The binder covered a patch of a DUF488 domain-containing protein from Bacilli, where a loop with acidic side chains lay beside a helix bearing both charged and nonpolar residues. The binder was a nanobody (VHH) of 117 residues. Plausible as they may be, all the structures and binding effects described here were computed, not measured.

Target sequence: MAIKVKRIYDDKAEDDGVRVLVDRVWPRGISKENANLDEWLKNIGPTKELREWFNHDADKFEDFKKKYIKELENNDEQNEELKTLEGMVKDARKDVIILFGAKDEKHNQAVVLQSYLKDQGYK

Starting nanobody: EVQLVESGGGLVQPGRSLTLSCAASGFTSDISTSGWYRQAPGKQRELVAAINRFVIIYADSVKGRFTISRDNAKNSIYLQMNSLRPEDTALYYCAAEDREDLGKRYWGQGTQVTVSS

Predicted complex (target, then binder):
């Protein structure tokens, strides 16, 4: 069992495990039917203010990571969704695929969540 | 029309047990994530327990005392509450999502639980 990150627009692999979207706003250009989601944890996503400040700026990513983790730990709704994701990863018998919509596959909230979970001891 | 109807609340003494039930109707497909939330006067609503086909989670304050379960055949969600304490006093809400409409959460009207001598 592994924690993987993947663009929602990439094709579903036959052996994709649990597919979880972590965008707060539904990604453009894909229907819920075609997304093949197991869960949508929309409230785990960064706040509107943080997303607007980040604006997909790779130079801001290290600061974004720190700010986002602070949100996850201090905002009750985001923390509840984080606990749900942690539980799904802890008890999963299959891979957990964290899905995101952003074009930048290296600088987004899904990568932060994957790193955070791995730092907590999940694989 | 989607409806969630809670029942089983009431006034009980500390240390006693209650079972809350939530009857779900009108969902177009299977219920995905569902759960119980509670709100005490003057406080924010908080998660008590959530269940989906992958995971069950509990708030730290209720672990070991409360058990969530789901009967998919009856479209019902249950909360077994043991060793009740005065701080468990709250209005308890059932919530559920439709698997075919992920991201939209439906809520019941709530059932009052009061734990007092």
């Amino acid at each position: 069992m592994a924690i993987k990150v993947k663009r929602i627009y990439d094709d579903k692999a036959e052996d994709d495990g649990v597919r979880v979207l972590v965008d707060r706003v539904w990604p453009r250009g894909i229907s819920k039917e075609n997304a093949n989601l197991d869960e949508w944890l929309k409230n785990i996503g960064p706040t509107k203010e943080l997303r607007e400040w980040f604006n997909h700026d790779a130079d801001k990513f290290e600061d974004f990571k720190k700010k986002y983790i602070k949100e996850l730990e201090n905002n009750d709704e985001q923390n509840e969704e984080l606990k749900t994701l942690e539980g799904m990863v802890k008890d999963a018998r299959k891979d957990v695929i964290i899905l995101f919509g952003a074009k930048d596959e290296k600088h987004n909230q899904a990568v932060v969540l994957q790193s955070y979970l791995k730092d907590q001891g999940y694989k | 029309e989607v409806q969630l109807v809670e029942s089983g609340g009431g006034l009980v003494q500390p240390g006693r047990s209650l079972t809350l039930s939530c009857a779900a109707s009108g969902f177009t497909s299977d219920i995905s994530t569902s759960g119980w939330y509670r709100q005490a006067p003057g406080k924010q609503r908080e998660l008590v327990a959530a269940i989906n086909r992958f995971v069950i989670i509990y708030a730290d304050s209720v672990k070991g005392r409360f058990t969530i379960s789901r009967d998919n055949a009856k479209n019902s969600i249950y909360l077994q509450m043991n060793s009740l304490r005065p701080e468990d006093t709250a209005l308890y809400y059932c919530a559920a999502e439709d698997r075919e409409d992920l991201g939209k959460r439906y809520w019941g009207q709530g059932t009052q639980v009061t734990v007092s001598s």

Numbering ran sequentially along each chain, with no antibody scheme applied. In the starting model, the binder's CDR2 placed F54 against the target's V18, D38, E39 and M88, while R53 formed a salt bridge with target D38. Binder residues L47, V55 and I57 rested along the helix. The target's E39 accepted hydrogen bonds from the binder's T33 and N52 and lay near the like-charged E97 of CDR3. That loop also reached the target's K32 through D101 and L102. Each round was made from, and compared with, the best design so far, called the template.

Round 1 made the substitution V55A in CDR2, after which the complex was predicted to be more stable. Valine had rested against the target's G87 and M88, and alanine kept those contacts. A glycine leaves the helix backbone exposed, so a smaller side chain may have let CDR2 settle against it more comfortably. V55A was carried into the template.

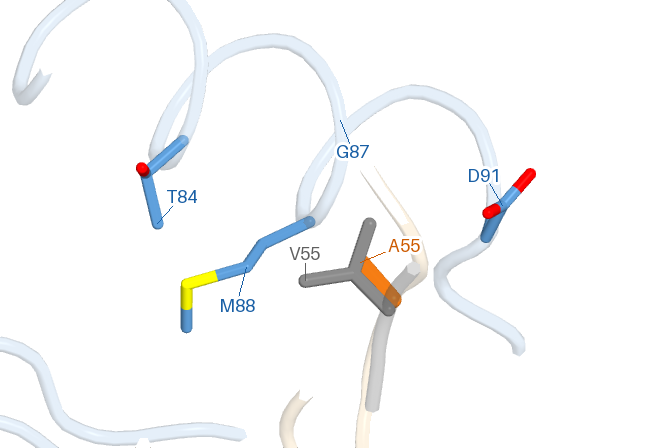
V55A, with the old side chain in gray, the new one in orange, and target residues T84, G87, M88 and D91 in blue. Dashes in these pictures mark polar contacts in a single prediction; a bond that most other predictions lack is treated as absent in the text.

Round 2 tried N52D in CDR2, giving a binder expected to be far looser than the template. Asparagine had only grazed the target's E39, T84 and M88 in this model, and the aspartate variant could not be placed reliably. The two side chains are similar in shape, which suggested repulsion between the new negative charge and E39. N52 was kept.

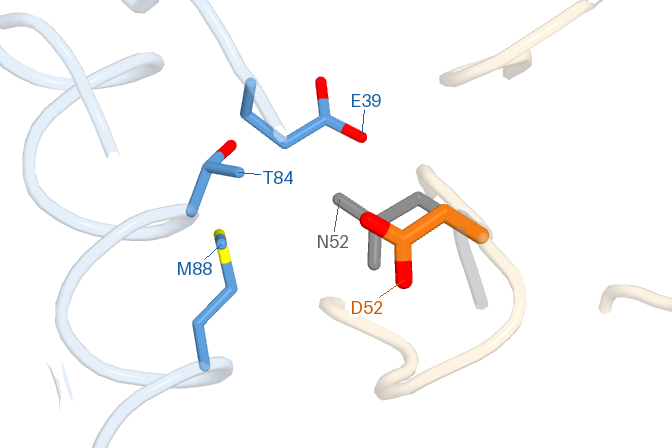
N52D, laid onto the earlier design's pose, beside target residues E39, T84 and M88.

In round 3, the modelled effect of L102I in CDR3 was to reduce binding sharply. Leucine had lain against the target's L37 and E39, with a backbone hydrogen bond to the target's K32. No dependable pose emerged for isoleucine, whose branch sits closer to the backbone and may have disturbed that fit. The template did not change.

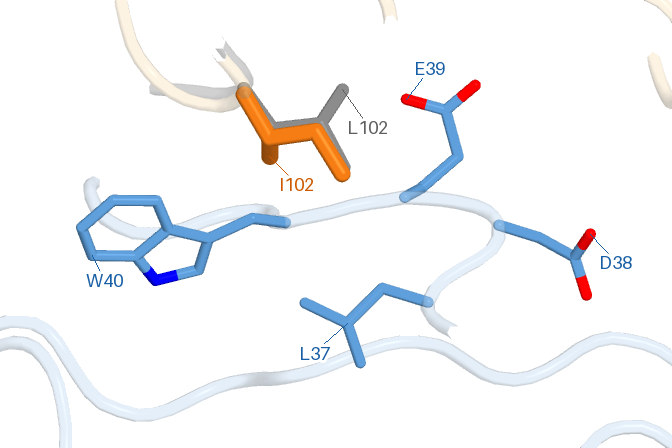
L102I with target residues L37, D38, E39 and W40.

The L102Y variant of round 4 showed reduced predicted binding. Its placement was uncertain, so no new contacts could be assigned. A rigid ring with a polar tip may have been too long for the space that leucine filled beside the target's L37 and E39. The substitution was dropped.

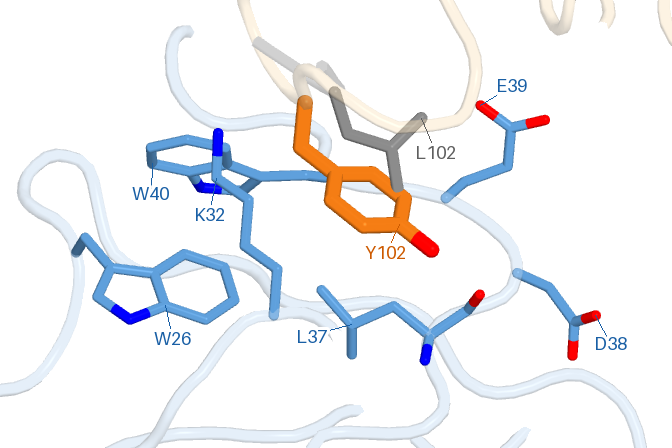
L102Y, laid onto the earlier design's pose, near target residues W26, K32, L37 and E39.

Round 5 tested L102F, and computed binding was severely impaired. Again, no reliable arrangement replaced leucine's contacts with the target loop. Phenylalanine lacks tyrosine's hydroxyl, so polarity alone was an unlikely explanation for the previous round. Together with isoleucine, the rings pointed to a need for leucine's particular shape, and L102 stayed.

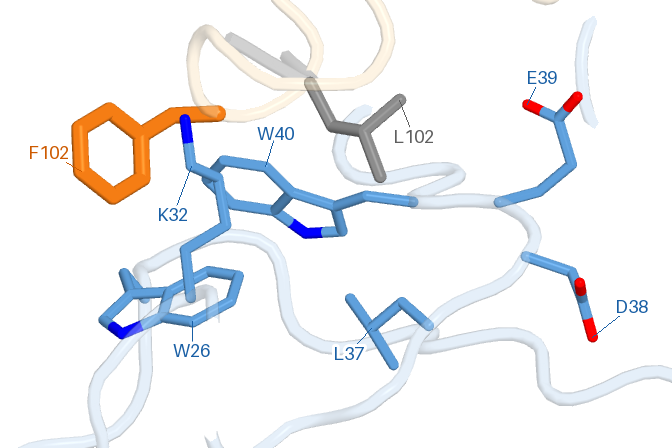
L102F among target residues W26, K32, L37, D38, E39 and W40.

Following F54N in round 6, the modelled complex was far less stable. This CDR2 phenylalanine had spanned the target's V18, D38, E39 and M88, linking strand, loop and helix. The asparagine variant found no convincing pose, probably because a small polar amide could not cover the nonpolar surface of V18 and M88. F54 was retained.

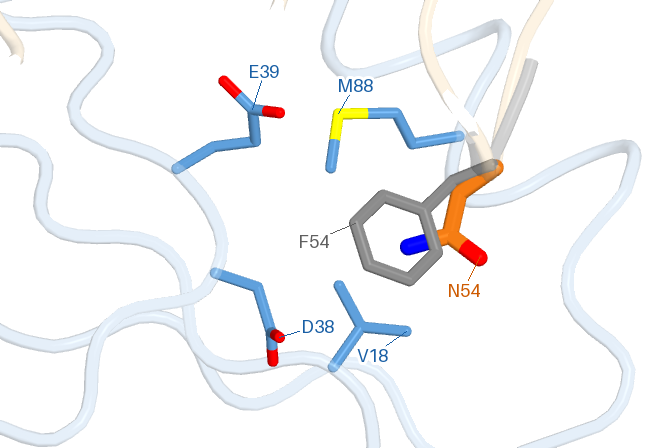
F54N, laid onto the earlier design's pose, with target residues V18, D38, E39 and M88.

Round 7 tried F54Y, and the binder was predicted to be about on par with the template. The pose shifted, with tyrosine hydrogen bonding to the target's E39 and lying against E39, T84, G87 and M88. The binder's Y37 gained a hydrogen bond to target E80, but its T33 and R53 lost their links to target E39 and D38, and its E46 came near the like-charged target D76. Gains and losses apparently cancelled, and the template kept phenylalanine.

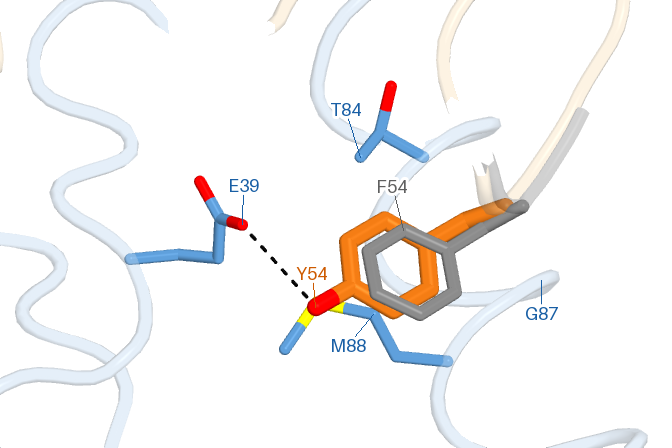
F54Y, with the old binder laid onto the new pose, beside target residues E39, T84, G87 and M88.

In round 8, what R53F did to predicted binding was to weaken it greatly. The CDR2 arginine had formed a salt bridge with the target's D38, which a neutral ring cannot do. The variant had no trustworthy pose, but the result suggested that this acidic edge needed a positive partner. R53 remained.

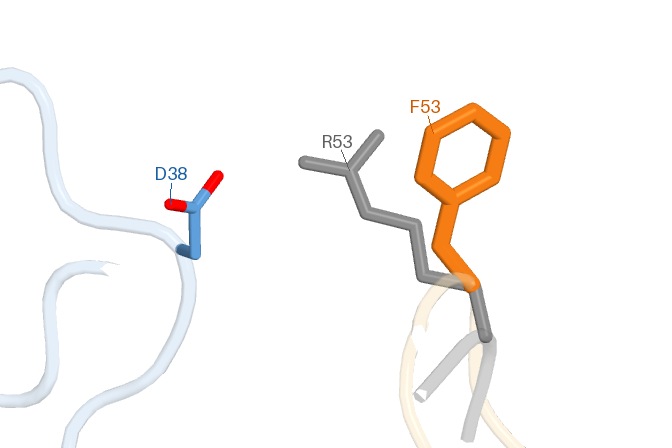
R53F next to target residue D38.

The G103S variant of round 9 showed much weaker computed binding. This CDR3 glycine had only brushed the target's W40 and K42, and the serine variant could not be positioned with confidence, so contacts did not explain the loss. The loop may have needed a backbone conformation that favors glycine. The substitution was discarded.

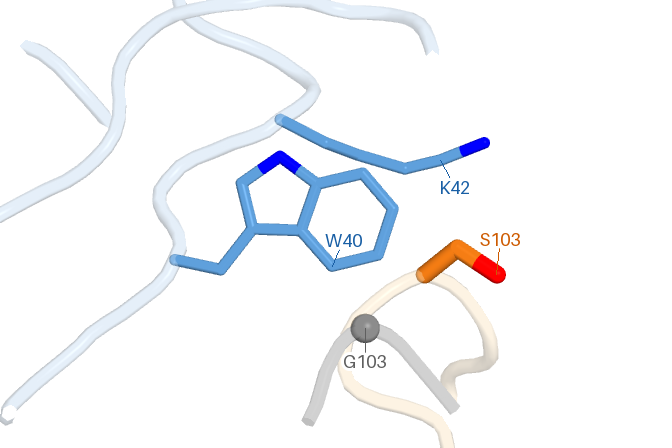
G103S near target residues W40 and K42.

Round 10 tested N52H, which was predicted to impair binding. Asparagine had sat at the fringe of the target's E39, T84 and M88, and histidine gave no settled pose. Histidine adds no negative charge, so its larger ring was the more likely difficulty. The template stood.

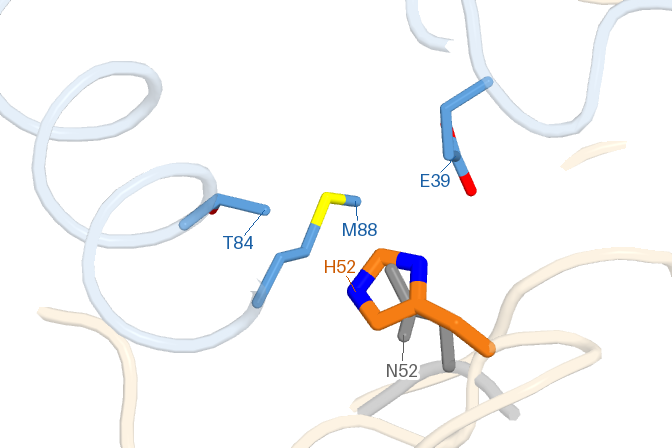
N52H with target residues E39, T84 and M88.

Following T33K in CDR1 in round 11, the complex was predicted to be more stable. Threonine's hydrogen bond to the target's E39 gave way to a lysine salt bridge with target E81 and a hydrogen bond to the backbone of target W40. Elsewhere, the binder's Y37 and R105 gained a hydrogen bond and a salt bridge, respectively, with target E80, and its N52 bonded to target T84. Binder residues F54 and A55 lost some packing. A long, positive side chain seemed well suited to reaching the acidic helix, and T33K joined V55A in the template.

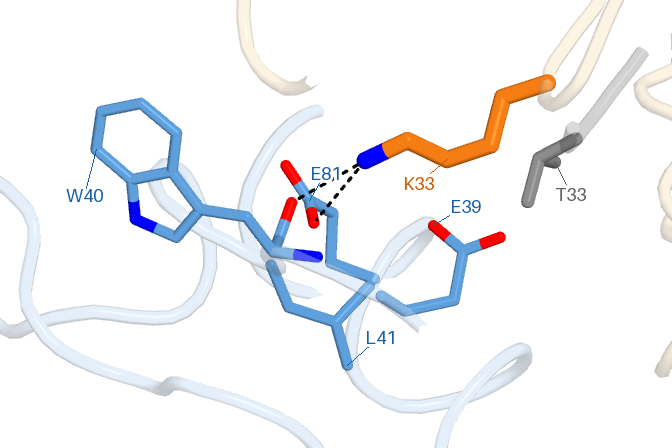
T33K among target residues E39, W40, L41 and E81.

Round 12 tried L102G, leaving a binder expected to be far looser than the new template. Leucine had now been resting on the target's E39 and W40, still with its backbone hydrogen bond to target K32. The glycine variant could not be placed reliably. Removing the side chain presumably cost that packing and made CDR3 more mobile, so L102 was kept.

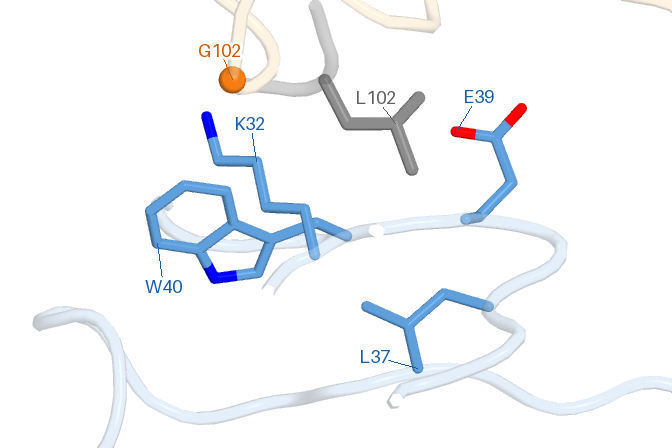
L102G, laid onto the earlier design's pose, with target residues K32, L37, E39 and W40.

In round 13, the computed effect of K33E was a large drop in binding. Lysine had paired with the target's E81 and bonded to the backbone of its W40, whereas glutamate yielded no credible pose. Reversing the charge near the target's E39, E80 and E81 probably turned attraction into repulsion. K33 stayed.

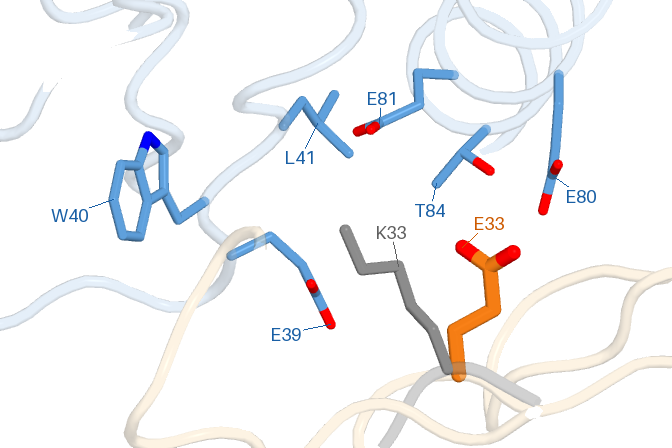
K33E, laid onto the earlier design's pose, near target residues E39, W40, E80 and E81.

The S32G variant of round 14 showed greatly improved predicted binding. This CDR1 serine had scarcely reached the target's E39, and glycine made no persistent contact at all. The binder's N52 traded its hydrogen bond to target T84 for bonding and packing with E39, its F54 regained target D38, and its K33 lost the bond to target W40. The benefit therefore looked indirect, perhaps because glycine gave the neighboring residues room to settle. S32G was added to the template.

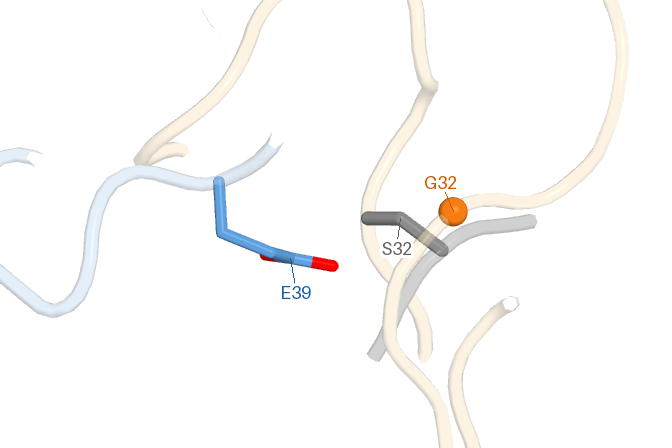
S32G beside target residue E39.

Round 15 tested K33L, and modelled binding was badly impaired. Lysine had lain along the target's L41 while pairing with its E81, whereas leucine touched target T84 instead. The binder's L47 gained a backbone hydrogen bond with target E80, but Y37 lost its own bond to that residue. Alongside the threonine and glutamate results, this implied that the positive tip mattered. Lysine was retained.

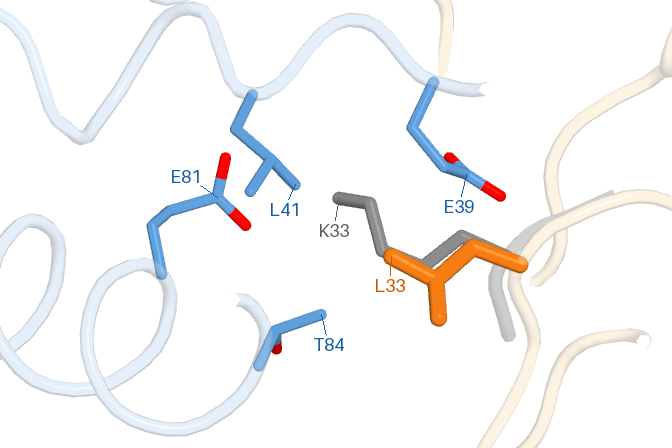
K33L with target residues E39, L41, E81 and T84.

Following N52F in round 16, the predicted complex was much less stable. The ring pressed against the target's E39, T84 and M88 but could not replace asparagine's hydrogen bond to E39. The binder's Q44 and R45 picked up target D76 and E80, while its Y37 and L47 lost contacts with E80 and its A55 left target G87. Extra bulk seemed to unsettle the surrounding interface, and N52 stayed.

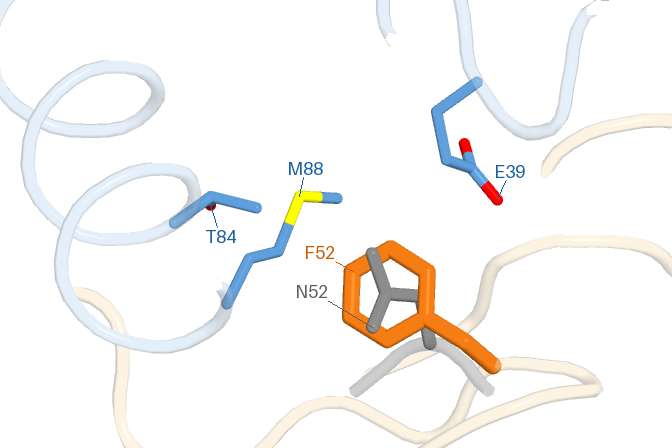
N52F against target residues E39, T84 and M88.

Round 17 tried R105K in CDR3, giving a binder expected to hold about as well as the template. Arginine had formed a salt bridge with the target's E80, which lysine only just reached. That bridge may have contributed little, or a nearby positive charge may have been enough. The template kept arginine.

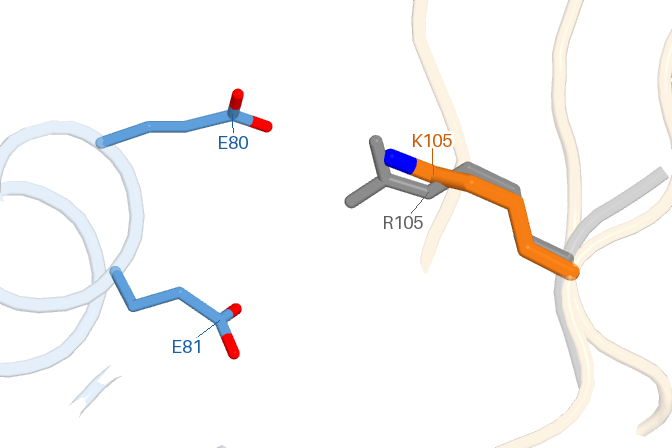
R105K near target residues E80 and E81.

In round 18, the effect of A55M was to lower predicted binding. Methionine kept alanine's contacts with the target's G87 and M88 and extended to its T84. The binder's K33 gained interactions with target E80 and T84, while its F54 came away from target E39. The longer side chain may have nudged CDR2 out of its preferred seat despite the added contacts. A55 remained.

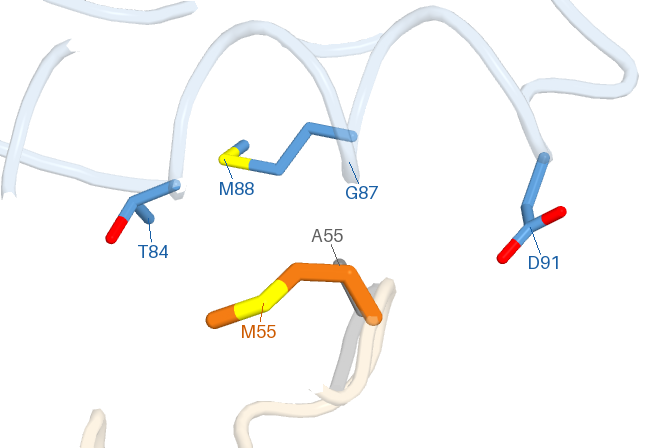
A55M with target residues T84, G87, M88 and D91.

The A55Y variant of round 19 showed strongly reduced computed binding. The pose shifted, and tyrosine left the target's G87 to hydrogen bond with its E39 and lie against E39 and M88. The binder's K33 gained a salt bridge to E39, but its Y37 and L47 lost contacts with target E80. As with valine and methionine, the result suggested little room at this position. The substitution was dropped.

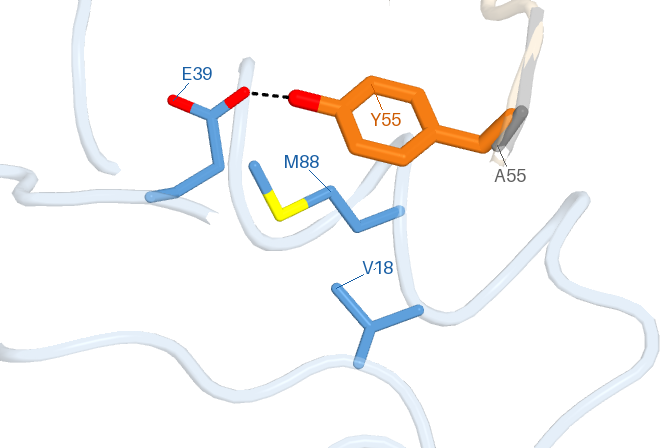
A55Y, with the old binder laid onto the new pose, near target residues V18, E39 and M88.

The best design overall carried S32G, T33K and V55A. It was predicted to bind far better than the starting nanobody, and its interface was modelled with confidence.

Final nanobody: EVQLVESGGGLVQPGRSLTLSCAASGFTSDIGKSGWYRQAPGKQRELVAAINRFAIIYADSVKGRFTISRDNAKNSIYLQMNSLRPEDTALYYCAAEDREDLGKRYWGQGTQVTVSS

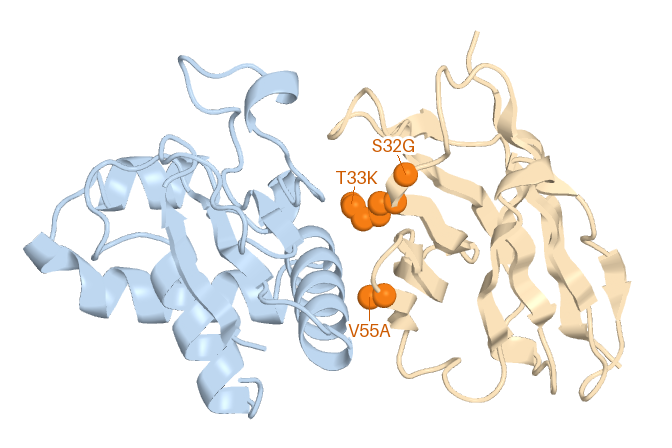
The whole final complex, with the target in pale blue, the binder in pale orange, and the side chains that differ from the start as orange spheres.

The predictions favored a binder that met this target's acidic residues with positive charge, above all K33 facing target E81 and R53 facing target D38. At binder position 105, near target E80, arginine and lysine served about equally. Position 54 called for an aromatic ring against the target's E39 and M88, position 52 for a compact, neutral hydrogen bond donor beside target E39, and position 102 for leucine against the target loop. Small residues were preferred nearby, with alanine at 55 opposite the target's G87 and glycine at 32 and 103. The binder's Y37, L47 and I57 lined the helix and its D101 paired with target K32, although none of these was varied.

The changes the predictions disfavored were an acidic residue at binder position 33 or 52, a nonpolar replacement for the charge at 33 or 53, added bulk at 52, 55 or 103, a small polar residue at 54, and every alternative tried to leucine at 102.